# Fitting a minibinder to ribosomal protein eL30

The starting design is an 86-residue helical minibinder that rests its second and third helices against the target, eukaryotic large ribosomal subunit protein eL30.

Target: MVAVKKQKKALESTNARLELVMKSGKYCLGYKQTLKTLRQGKAKLVLIASNTPALRKSEIEYYAMLAKTEVQHYSGTNIELGTACGKYFRVCTLSITDPGDSDIIRSLETA

Starting design: GLHADLAALARRVLREVRRRMAAGEPPREVAEEMPAIYAAGVLEIVYEYMREHPGALSRDQLADIMKEHHNEYEREVNRLLREFGQ

From binder helix 2, Ala36 lies against target Leu55, while Tyr38, Ala39, Val42 and Leu43 gather around target Tyr62, and Tyr47 hydrogen-bonds to target Glu61. From helix 3, Met66 and His70 cover target Tyr62 and Leu66, Asp60, Ala63 and Asp64 meet target Lys68, and Arg59 pairs with target Glu70.

All structures and outcomes here are computed, not measured, and real binding may differ. Each mutant is built on the best design so far and compared with it.

## 1. P35M

Problem: What happens when P35M puts methionine in place of a proline in binder helix 2?

Solution: Predicted affinity increases. Pro35 only grazes target Tyr63, whereas Met35 packs against both Tyr62 and Tyr63. A longer, flexible, nonpolar side chain probably suits these aromatic rings because it can reach them and settle along their surfaces. The change is carried forward.

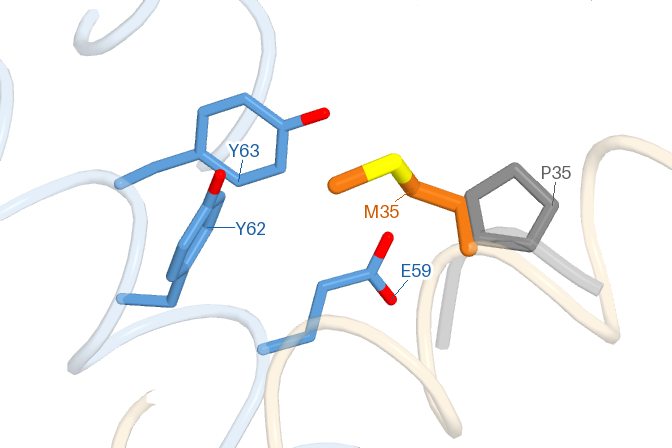
P35M beside target Glu59, Tyr62 and Tyr63, with the old side chain gray, the new one orange and target residues blue. Dashes in these pictures mark polar contacts in a single prediction; the text counts only contacts that most of the models share.

## 2. K67R

Problem: Does it matter if K67R exchanges one positive side chain for another in helix 3?

Solution: The change is predicted to be neutral. Arg67 rests on target Leu66, which Lys67 only brushes, but binder Asp60 loses its salt bridge to target Lys68. Gain and loss may cancel, and Lys67 stays.

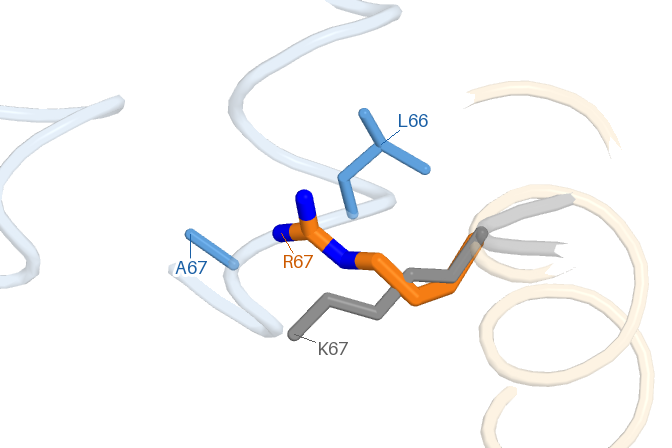
K67R with target Leu66 and Ala67.

## 3. Y47R

Problem: How does the binder fare when Y47R brings a positive charge to helix 2?

Solution: It ranks about the same. In the best design so far, Tyr47 has only glancing contact with target Glu61 and Met65, while Arg47 forms a salt bridge with Glu61. Binder Arg59 also shifts its hydrogen bond from the backbone of target Thr69 to that of Lys68. The new charge pair may gain little over contact with water, and Tyr47 is kept.

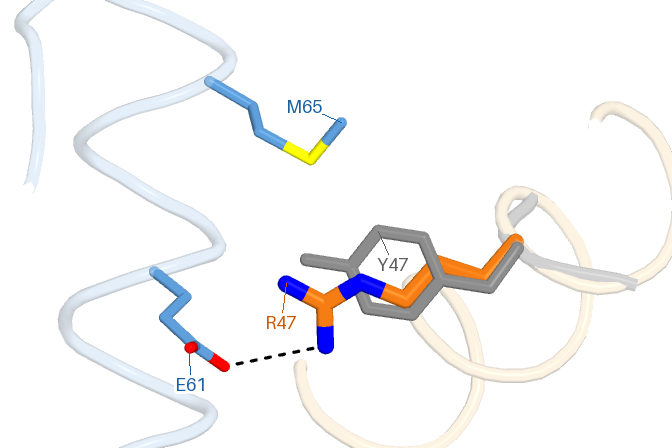
Y47R with target Glu61 and Met65.

## 4. E76G

Problem: What follows when E76G removes a side chain from helix 3?

Solution: Predicted affinity is essentially unchanged. Neither residue makes lasting contact with the target. Glycine tends to destabilize helices, but no such cost is evident here. The change is not adopted.

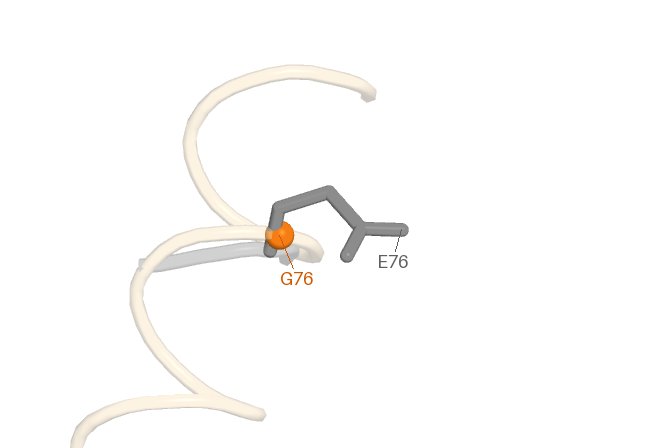
E76G, with no target residue near enough to be drawn.

## 5. A39Y

Problem: What does an aromatic ring in helix 2 do in the mutant A39Y?

Solution: It is predicted to impair binding severely. Ala39 sits against target Glu59 and Tyr62. Tyr39 keeps those contacts and adds packing and a hydrogen bond with Tyr63, yet binder Met35 loses its hold on Tyr62. The ring probably crowds a close fit, so added contacts need not mean a better interface. Ala39 stays.

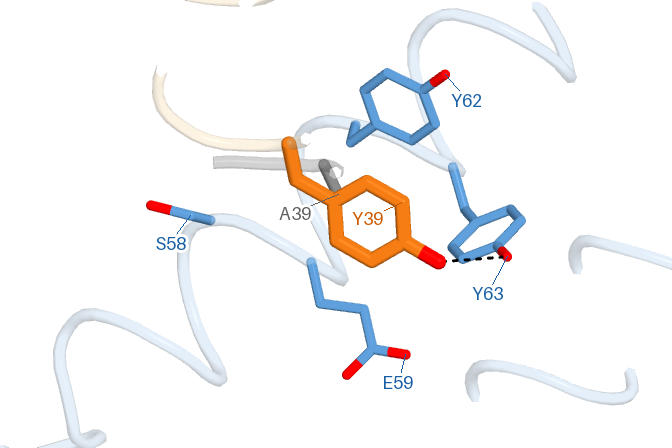
A39Y with target Ser58, Glu59, Tyr62 and Tyr63.

## 6. Y47S

Problem: What if Y47S shrinks this helix 2 tyrosine to a small polar residue?

Solution: The predicted effect is neutral. Ser47 gives up the tyrosine's light touch on target Glu61 and Met65, and binder Leu62 now meets Met65. Binder Arg59 and Asp60 lose contacts with target Thr69 and Lys68, respectively. Position 47 appears to contribute little, and the design is left as it is.

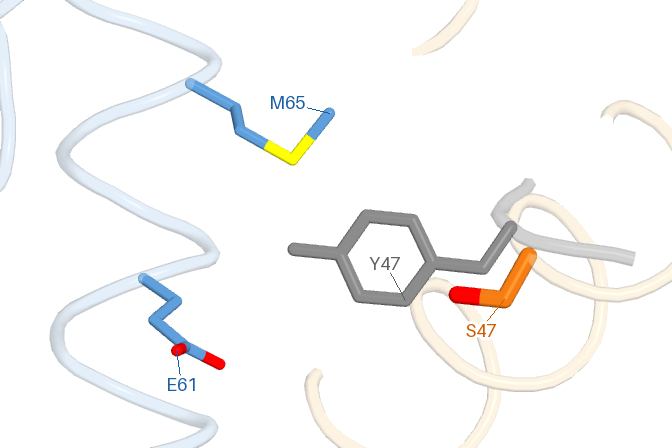
Y47S with target Glu61 and Met65.

## 7. A63I

Problem: How does A63I, a larger, branched side chain in helix 3, affect the design?

Solution: This mutant is a better predicted binder. Like Ala63, Ile63 packs against target Lys68, and binder Leu43 now reaches target Met65 as well. Binder Arg59 loses its hydrogen bond to the backbone of target Thr69, and Asp60 its packing on Lys68. Lysine has a long hydrocarbon stem, which isoleucine plausibly covers better than alanine does. P35M/A63I becomes the best design so far.

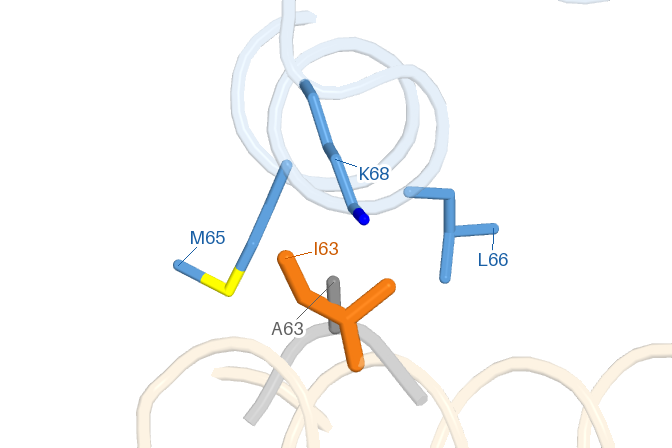
A63I with target Met65, Leu66 and Lys68.

## 8. A39N

Problem: What does A39N, a modestly larger and polar residue in helix 2, bring?

Solution: Predicted affinity decreases sharply. Ala39 fits against target Glu59 and Tyr62, but with Asn39 the binder cannot be placed reliably, so there are no contacts to interpret. Since tyrosine also fares badly here, limited room is a reasonable inference. Alanine is retained.

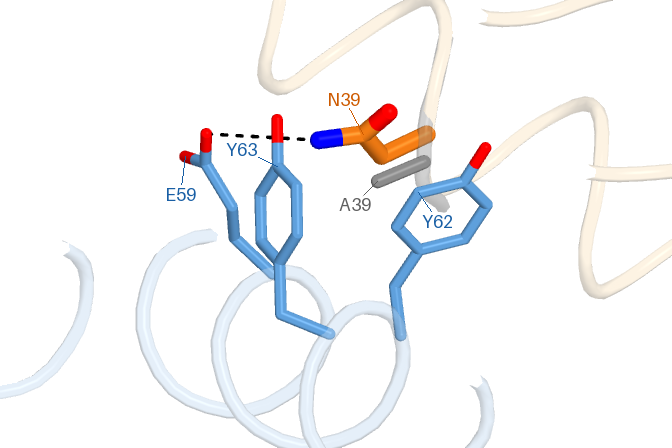
A39N with target Glu59, Tyr62 and Tyr63.

## 9. Y47R

Problem: Does Y47R behave differently now that the binder carries Ile63?

Solution: Again the ranking hardly moves. This time Tyr47 packs against target Met65, and arginine trades that contact for a salt bridge with Glu61. The two interactions seem to be of similar, probably small, value. Tyr47 remains.

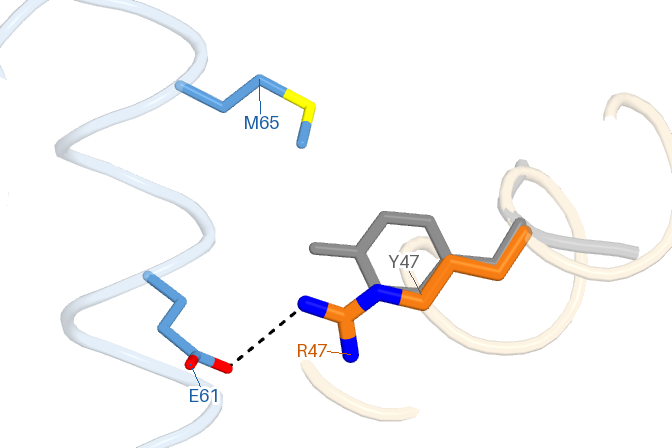
Y47R in the Ile63 design, with target Glu61 and Met65.

## 10. L43A

Problem: What results when L43A shortens a leucine in helix 2?

Solution: The mutant is a far poorer predicted binder. Leu43 spans target Ser58, Glu61, Tyr62 and Met65, whereas Ala43 merely skims Ser58 and Met65. Binder Ala36 also loses contact with target Glu59, although Ile63 picks up Met65. The shorter side chain probably leaves a gap in the middle of the interface. Leu43 is kept.

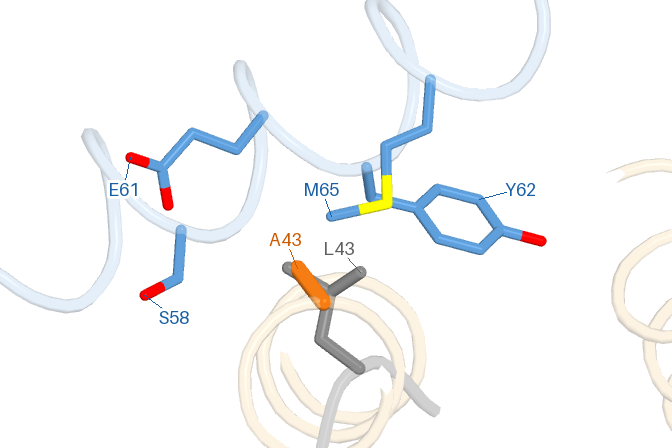
L43A with target Ser58, Glu61, Tyr62 and Met65.

## 11. Q61E

Problem: Does the negative charge that Q61E adds to helix 3 make a difference?

Solution: Predicted affinity holds steady. Neither glutamine nor glutamate at binder position 61 engages the target consistently, so the charge probably faces water. The change is set aside.

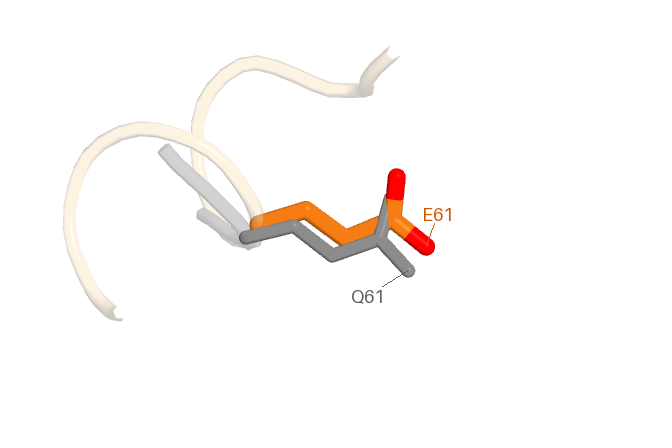
Q61E, with no target residue close enough to be shown.

## 12. V42E

Problem: And when V42E introduces a negative charge in helix 2?

Solution: The change is predicted to be deleterious. Val42 packs against target Tyr62. Glu42 does too, and adds a hydrogen bond to it, but binder Met35 and His70 both stop packing on that ring. One hydrogen bond apparently cannot repay the disturbed packing and the likely cost of partly burying a charge. Val42 stays.

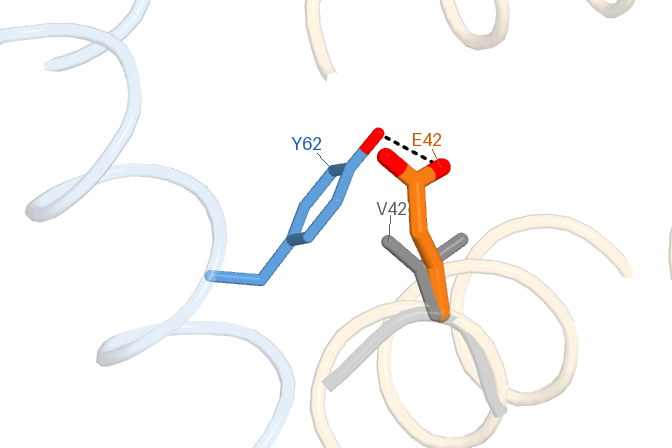
V42E with target Tyr62.

## 13. I63E

Problem: How does I63E, glutamate in place of the helix 3 isoleucine, compare?

Solution: It ranks much lower. Where Ile63 packs against target Lys68, Glu63 forms a salt bridge with it and leans on Met65. Meanwhile binder Tyr47 loses target Met65, and binder Met66 loses target Leu66. Alanine and isoleucine both do better, which suggests that this site prefers nonpolar contact even with an opposite charge within reach. Ile63 is retained.

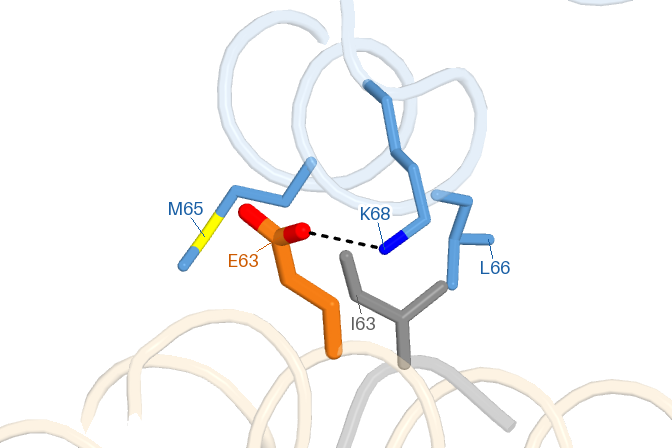
I63E with target Met65, Leu66 and Lys68.

## 14. M66L

Problem: What comes of M66L, a swap between nonpolar residues in helix 3?

Solution: It is predicted neither to improve nor to impair binding. Leucine keeps the methionine's contacts with target Met65 and Leu66 but not Tyr62, while binder Arg59 gains packing on target Lys68. Either side chain seems to cover this nonpolar patch adequately. Met66 remains.

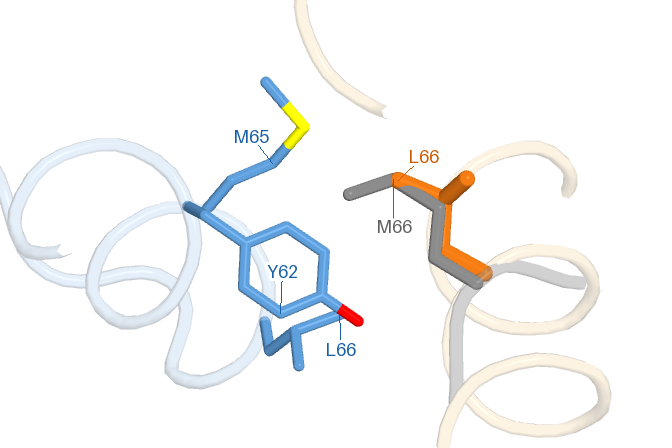
M66L with target Tyr62, Met65 and Leu66.

## 15. I37T

Problem: What is the effect of I37T, a smaller and more polar residue in helix 2?

Solution: The mutant ranks level with the best design so far. Ile37 lies against target Leu55, which Thr37 scarcely reaches. That contact seems to be peripheral, and the change is not kept.

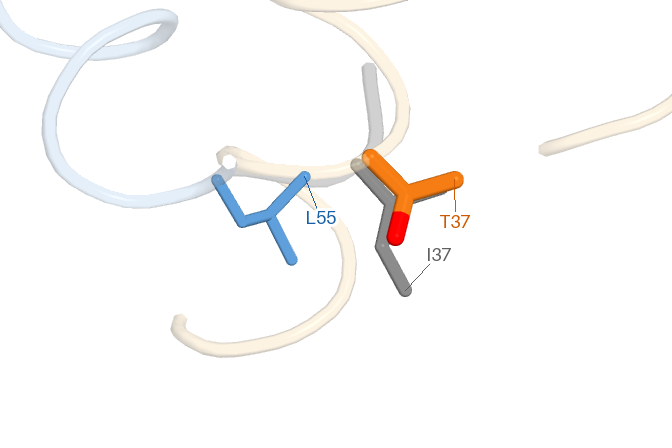
I37T with target Leu55.

## 16. I37V

Problem: What about I37V, which shortens the same residue but keeps it nonpolar?

Solution: This too is predicted to be neutral. Val37 loosens the contact with target Leu55 much as threonine does, suggesting that neither this packing nor polarity matters much here. Ile37 stays.

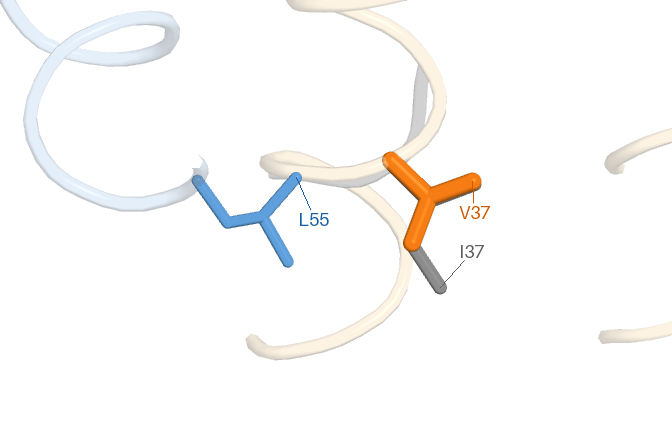
I37V with target Leu55.

## The final design

The best design overall is P35M/A63I. It ranks far higher than the start, and its interface is predicted with confidence.

Final design: GLHADLAALARRVLREVRRRMAAGEPPREVAEEMMAIYAAGVLEIVYEYMREHPGALSRDQLIDIMKEHHNEYEREVNRLLREFGQ

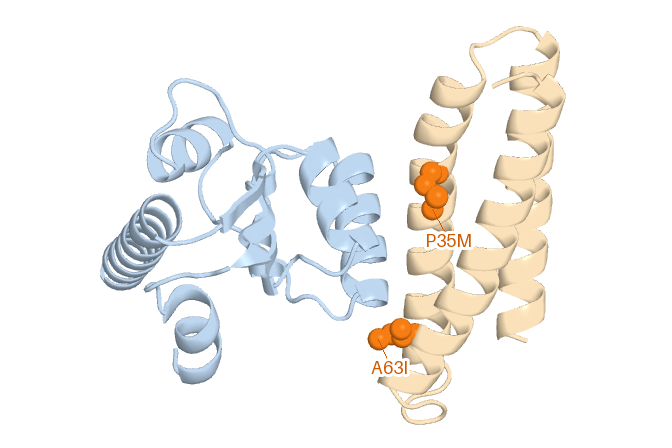
The final complex, with the target pale blue, the binder pale orange and the side chains that differ from the start as orange spheres.

## What eL30 wants from a binder

The predictions favor close, largely nonpolar packing around target Tyr62, extending to Tyr63, Met65, Leu66 and the stem of Lys68. On the binder, that means a long, flexible side chain such as methionine at 35, a small alanine at 39, a nonpolar valine at 42, the bulk of leucine at 43 and a hydrophobic residue such as isoleucine at 63. Methionine or leucine serves at 66. His70 hydrogen-bonds to target Tyr62, and Glu32 and Asp60 pair with target Lys32 and Lys68, though these binder residues are untested. Binder positions 37, 47, 61, 67 and 76 tolerate the changes tried.

The predictions weigh against enlarging position 39, trimming position 43 and placing a negative charge at 42 or 63. On this surface, they favor preserving the packing around the target's helix over adding a hydrogen bond or salt bridge at its expense.